# An antibody against the helices and loops of a thioredoxin

The surface this antibody Fv covered, on a thioredoxin family protein from Mycoplasmatota, was made of two helical stretches and their neighboring loops. One stretch was largely nonpolar, the other carried polar and charged side chains, and a loop beside them presented a tyrosine.

Target sequence: MSTKIKETTKSGIFPAITNDKQALVVFHQKNCGACIMLEPVLEKLVEKKDVVVYKVDIHNDMEYTREVGIQGTPTILVYEFGKLVNTLVGYRSLDQLLKAL

Starting antibody: VH: EVQLVQSGAEVKKPGSSVKVSCKASGGIFRLSAISWVRQAPGQGLEWMGVILIIGGYKNYAQKFQGRVTITADESTSTAYMELSSLRSEDTAVYYCARFDVVDTSFVYWGQGTLVTVSS VL: NFMLTQPHSVSESPGKTVTISCTRSSGSIRSLAVQWYQQRPGSAPTTVIYEDDERPSGVPDRFSGSIDSSSNSASLTISGLKTEDEADYYCQSFGDARFITVFGGGTKLTVL

Predicted complex (target, then binder):
Amino acid sequence: MSTKIKETTKSGIFPAITNDKQALVVFHQKNCGACIMLEPVLEKLVEKKDVVVYKVDIHNDMEYTREVGIQGTPTILVYEFGKLVNTLVGYRSLDQLLKAL
Amino acid sequence: EVQLVQSGAEVKKPGSSVKVSCKASGGIFRLSAISWVRQAPGQGLEWMGVILIIGGYKNYAQKFQGRVTITADESTSTAYMELSSLRSEDTAVYYCARFDVVDTSFVYWGQGTLVTVSS
Amino acid sequence: NFMLTQPHSVSESPGKTVTISCTRSSGSIRSLAVQWYQQRPGSAPTTVIYEDDERPSGVPDRFSGSIDSSSNSASLTISGLKTEDEADYYCQSFGDARFITVFGGGTKLTVL
């Protein structure tokens, strides 16, 4: 896993995310096919772009998951300098992620 | 260039099994999702299931659960679909469909394999 | 999970424009990419649109894809119809976390 992809919880995201030009907060869980497919996309994304990825296992931070209102996994929150600018639900290819950034 | 070449047509008796192969070339096989899709004569496309080569994750359509097995062999870049307890309504063209999970959602299709189930 | 509904058939004259709809039954049509496939008799499907509106190399620019959030549908539009466009057309999208593939029922395009 790239040093730009961090498995964490809410406390590891805020306020650090305010220093990130672009960041993704990715809610995921075990035994999730779409989450498995997304992983190599995230690895390639951070190679191509100055983007930080915070991964949150929904079972390791249920309070944050509920606060955000996660309806399914994966869910990708797109941040710019700590401000939420987009929400994507489900698997996305690299081409699709780049268009959404 | 991604290419998918499937095994040849088969004629089977009811109650038997069939195993169709799908050899992939091009791209990175480990980073692909391989679906199997069938089409009965005059009918539409019917999704049967998928394998994600990374991790071996599999998911089958409910209709085929218990009769279909999808596998892959990374050393030969080949996916397989096995359908058991064949019936006449399983007569169809069986396609493998692949996309590499990283760059785009573009789907590549194999040429299809006709499986005929008759007495 | 959800269904994709297409008209069973459409027909139009050469040189005209046809639009084939693909309506999603639940959840947003925008949640996951929509692909369109052309299938001529006796042939495997081929991709004519991927990721809502992208054309593969070799697909004429008279083929276009679009998404309409208000009707929760995708559309394939073929302008300047040619007789070789006569085929079956399928829309496709992906399902939820289990990565289920959903096909529309298909649309037979007749060019008269």

Every structure and binding outcome here was computed, not measured. Antibody residues carry H: for the heavy chain or L: for the light, numbered sequentially along each, while target residues have no prefix. Each variant was built on and compared with the template, the best design so far.

## The surface around Tyr91 and Met37

The first substitution, L:L32E, replaced a CDR-L1 leucine that rested against Tyr91. All told, the variant was predicted to bind far more weakly. No reliable complex emerged, perhaps because a charged carboxylate made a poor partner for the aromatic ring.

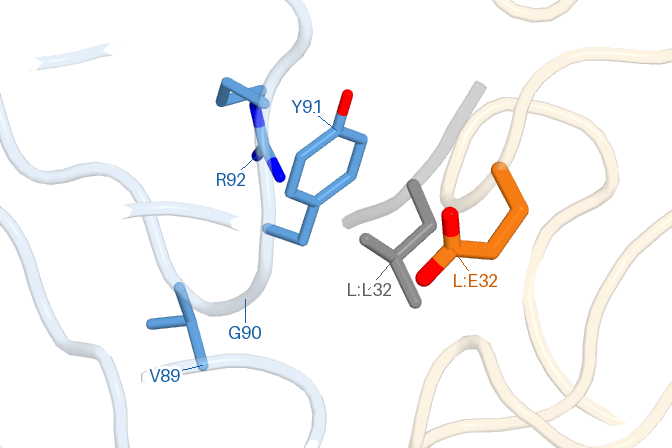
L:L32E near Gly90, Tyr91 and Arg92, with the old side chain in gray, the new one in orange and target residues in blue. Throughout, dashed lines are the polar contacts of just the one model drawn; the text goes by what most predictions agree on, which may be fewer bonds.

H:V101M + L:E51H changed both chains. H:Val101 touched Met37 and made a backbone hydrogen bond to Tyr91, while L:Glu51 hydrogen-bonded to Ser93, touched Gln96 and lay near the like-charged Asp95. With both applied, modelled binding weakened sharply. The antibody could not be placed with confidence, and neither substitution could be blamed individually.

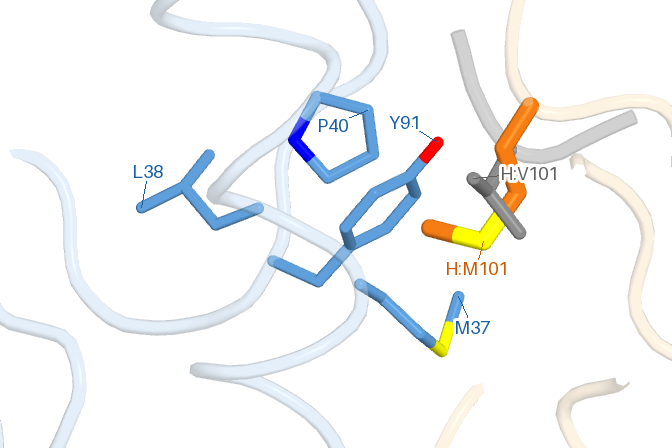
H:V101M laid onto the template's pose, near Met37, Pro40 and Tyr91.

H:F99W enlarged a CDR-H3 ring that lay against Met37 and Tyr91. Versus the template, it was expected to bind worse. The tryptophan kept Met37 but lost Tyr91, suggesting that the bulkier ring fitted this space less well.

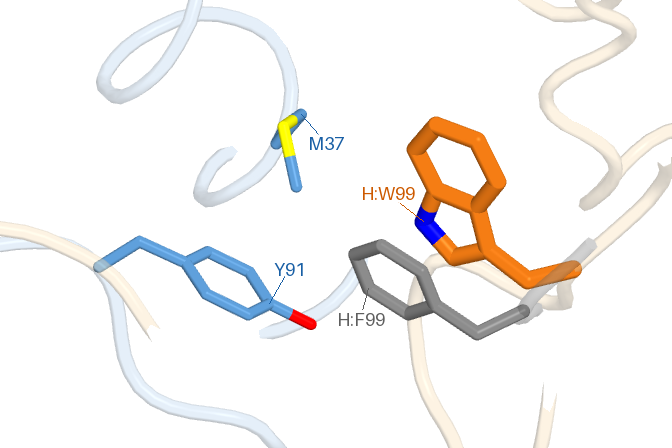
H:F99W beside Met37 and Tyr91.

In CDR-H2, H:L52K replaced a leucine nestled against Gly33, Ile36 and Met37. The computed call on binding was strongly unfavorable. No dependable pose was found, plausibly because this nonpolar patch offered nothing to offset burying a lysine's charge.

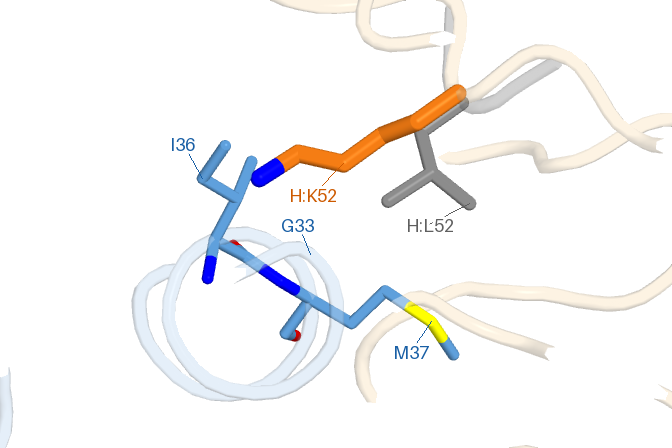
H:L52K laid onto the template's pose, near Gly33, Ile36 and Met37.

L:L32R + L:F99W altered the leucine on Tyr91 and a CDR-L3 phenylalanine on Met37. Set against the template, its predicted binding was far inferior, with no trustworthy complex to inspect. The two effects could not be separated, although the earlier glutamate result made a charge at L:32 the natural suspect.

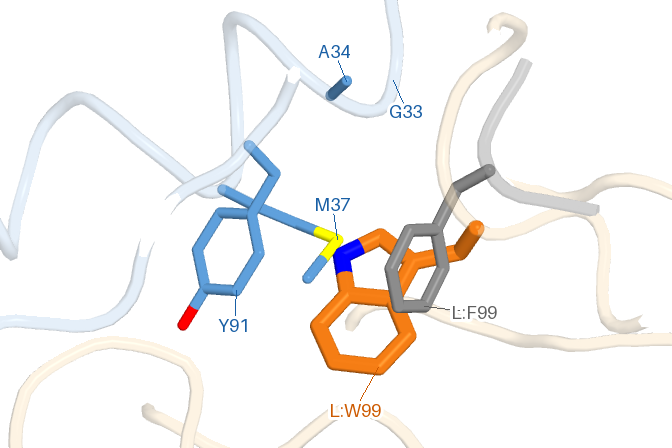
L:F99W laid onto the template's pose, near Gly33, Ala34, Met37 and Tyr91.

## Where CDR-H3 and CDR-L3 met the target

H:F99M + L:A97W replaced the heavy-chain phenylalanine on Met37 and Tyr91, along with an alanine whose backbone hydrogen-bonded to those of Gly33 and Ala34. Once the pair was introduced, predicted binding improved, and this variant became the template.

The methionine retained both partners. The tryptophan preserved the backbone bonds and reached Cys32, while H:Asp103 gained a salt bridge to Lys44. The broad indole may have helped by covering more surface, but neither substitution was tested alone.

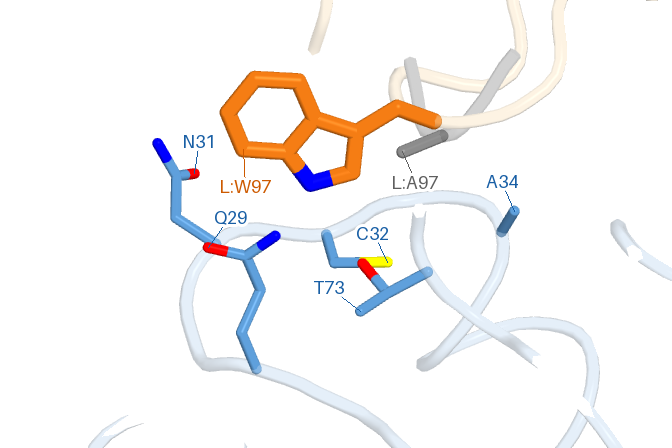
L:A97W among Gln29, Asn31, Cys32, Ala34 and Thr73.

L:F99W was then tried by itself, at a phenylalanine that now touched Gly33, Ala34, Met37 and Tyr91. Overall, the variant was predicted to bind more strongly, and it was carried forward. Tryptophan met the same residues, probably filling the space between them more completely. This also pointed to the arginine as the problem in L:L32R + L:F99W, though the template had since changed.

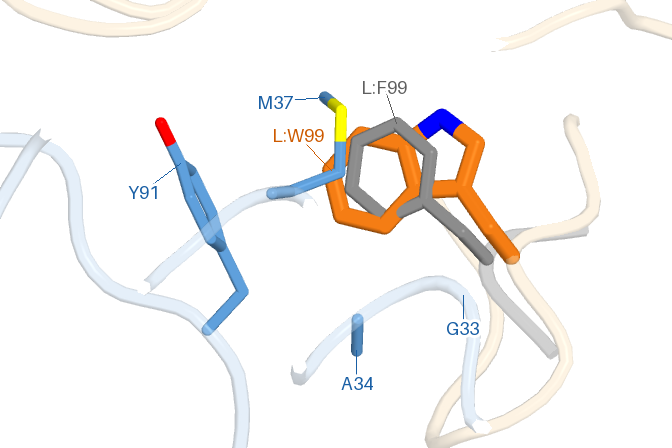
L:F99W beside Gly33, Ala34, Met37 and Tyr91.

H:M99Q exchanged the methionine on Met37 and Tyr91 for an amide of similar length. When it was applied, computed binding weakened greatly. Glutamine only grazed those residues, suggesting that the position needed nonpolar character as well as a suitable size.

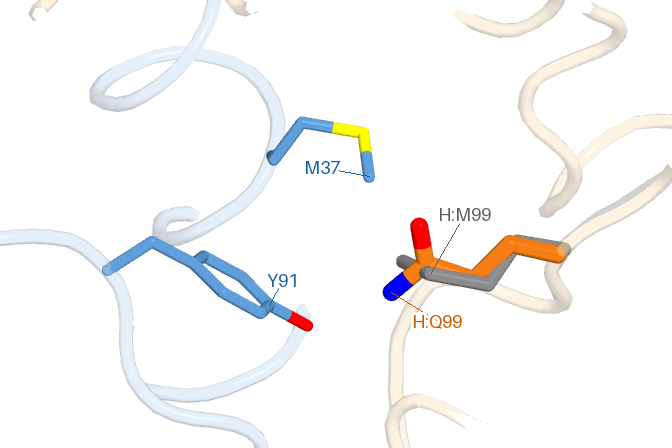
H:M99Q next to Met37 and Tyr91.

L:D96P replaced a CDR-L3 aspartate that just brushed Ala34. Compared with the template, it bound worse in the prediction.

Proline made only glancing contact with Ala34, Thr73, Pro74 and Val89 through Tyr91. L:Trp97 picked up Gly72 and Thr73, and H:Ser105 gained a hydrogen bond to Gln96, but H:Ala33 lost Met37, H:Leu52 lost Ile36 and H:Tyr57 lost Asn31. The rigid proline may have reshaped its loop and shifted the antibody at the expense of heavy-chain packing.

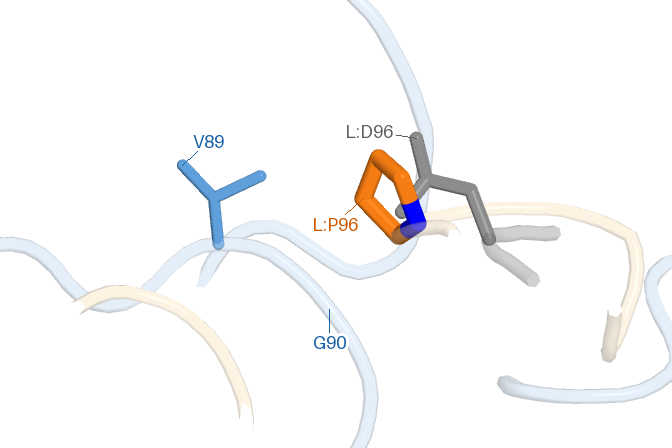
L:D96P near Val89 and Gly90.

L:D96F + L:W99Y changed the same aspartate and the tryptophan spanning Gly33, Ala34, Met37 and Tyr91. The verdict on modelled binding was unfavorable.

Phenylalanine settled against Val89 and Gly90, and L:Trp97 added a backbone hydrogen bond with Thr73. However, the new tyrosine held only Met37, H:Ala33 lost Met37, and H:Met99 lost Tyr91. Gains at the edge apparently failed to repay losses at the center, whichever substitution caused them.

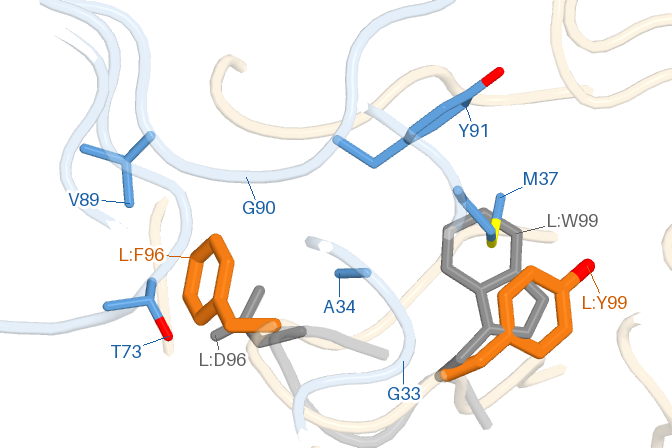
L:D96F + L:W99Y with Gly33, Ala34, Met37, Thr73 and Val89 through Tyr91.

H:M99Y + H:D103G replaced the methionine on Met37 and Tyr91 and an aspartate bonded backbone to backbone with Asp95. Next to the template, its expected binding was far inferior, and no convincing pose emerged. Tyrosine might have been too bulky or polar, or glycine might have loosened CDR-H3.

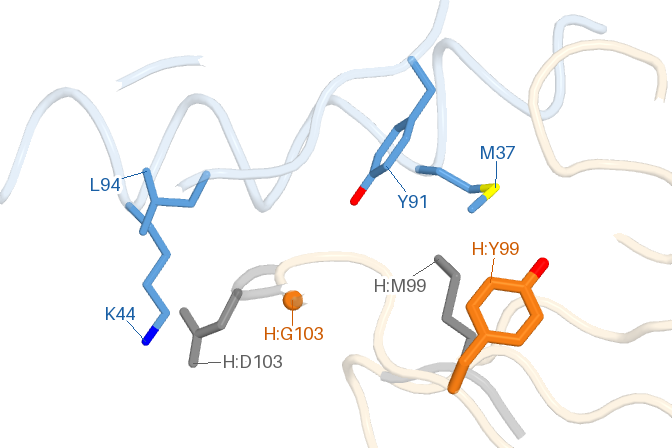
H:M99Y + H:D103G near Met37, Lys44, Tyr91 and Leu94.

## CDR-H2 and the patch around Gly33

H:Y57E put glutamate in place of a CDR-H2 tyrosine lying across Asn31, Gly33 and Ile36. With it introduced, predicted binding fell steeply. The antibody's placement became uncertain, possibly because a flexible, charged side chain could not cover this patch as a flat ring did.

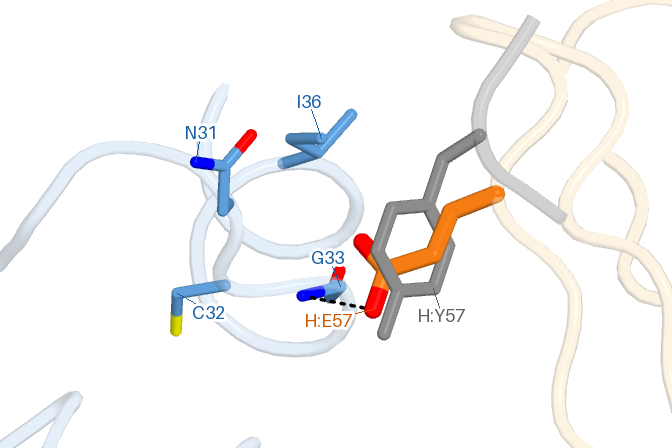
H:Y57E near Asn31, Cys32, Gly33 and Ile36.

Next door, H:G56D replaced a glycine that had no consistent contact with the target. In all, this variant was computed to bind more strongly, and it became the template. The aspartate made no lasting contact either, so the contacts did not explain the gain.

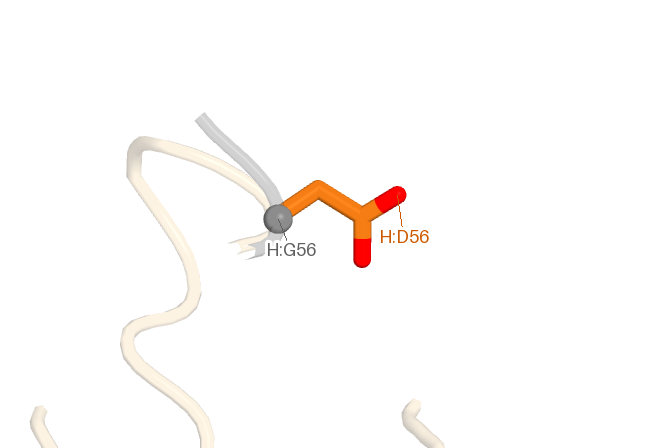
H:G56D, with no target residue close enough to be drawn.

L:W99F restored phenylalanine where tryptophan touched Gly33, Ala34, Met37 and Tyr91. When it was applied, modelled binding weakened. The smaller ring kept the same partners, again suggesting that what mattered was how fully they were covered.

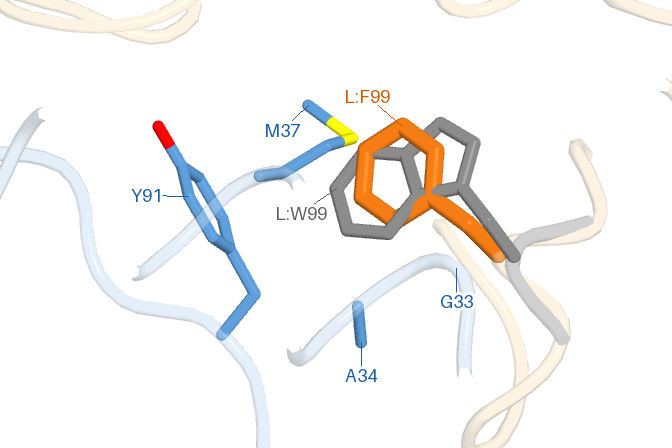
L:W99F beside Gly33, Ala34, Met37 and Tyr91.

H:Y57V swapped the tyrosine on Asn31, Gly33 and Ile36 for a small, branched hydrophobe. Versus the template, it was predicted to bind far worse, and it yielded no reliable pose. Together with the glutamate result, this implied that being uncharged was not enough and that the ring's breadth or reach mattered.

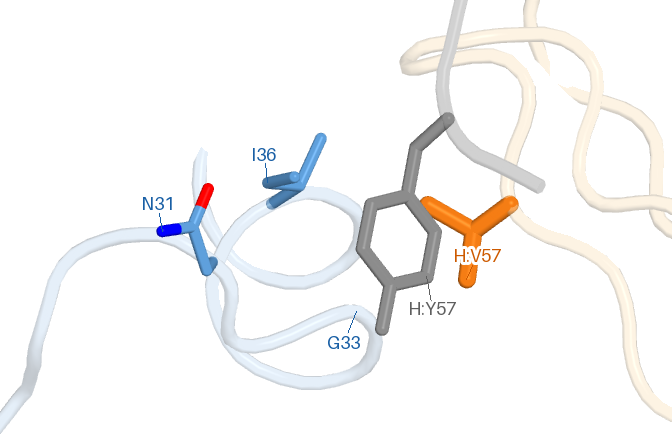
H:Y57V near Asn31, Gly33 and Ile36.

## The interface as a whole

The best design carried H:G56D + H:F99M + L:A97W + L:F99W. It had a confidently modelled interface and ranked far above the start in predicted binding.

Final antibody: VH: EVQLVQSGAEVKKPGSSVKVSCKASGGIFRLSAISWVRQAPGQGLEWMGVILIIGDYKNYAQKFQGRVTITADESTSTAYMELSSLRSEDTAVYYCARMDVVDTSFVYWGQGTLVTVSS VL: NFMLTQPHSVSESPGKTVTISCTRSSGSIRSLAVQWYQQRPGSAPTTVIYEDDERPSGVPDRFSGSIDSSSNSASLTISGLKTEDEADYYCQSFGDWRWITVFGGGTKLTVL

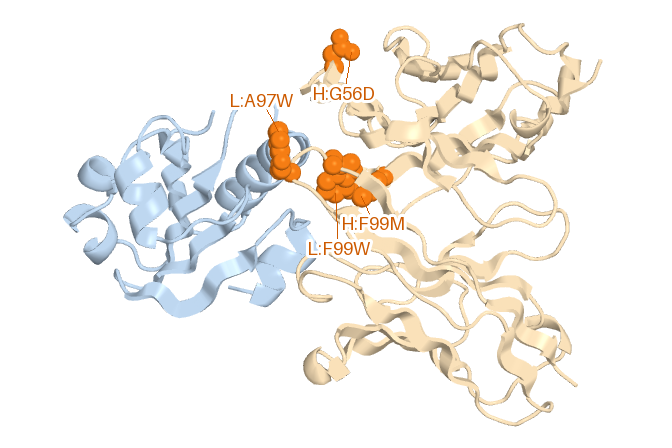
The final complex, with the target in pale blue, the antibody in pale orange and side chains that differ from the start as orange spheres.

The predictions favored close, largely nonpolar cover over Gly33, Ile36, Met37 and Tyr91. That meant leucines at L:32 and H:52, tyrosine at H:57, and tryptophan rather than phenylalanine at L:99. They also favored a medium-sized hydrophobe at H:99, where methionine came paired with L:Trp97, which ultimately lay against Gln29, Asn31 and Cys32. Aspartate was preferred to glycine at H:56, for no evident reason.

Around this core, the best design kept H:Val101 on Met37, L:Glu51 bonded to Ser93, and backbone hydrogen bonds from CDR-L3 to Gly33 and Ala34 and from CDR-H3 to Leu94 and Asp95. The predictions argued against charge at L:32, H:52 or H:57, a small side chain at H:57, polarity or extra bulk at H:99, and trading central packing for new contacts near Val89 and Gly90.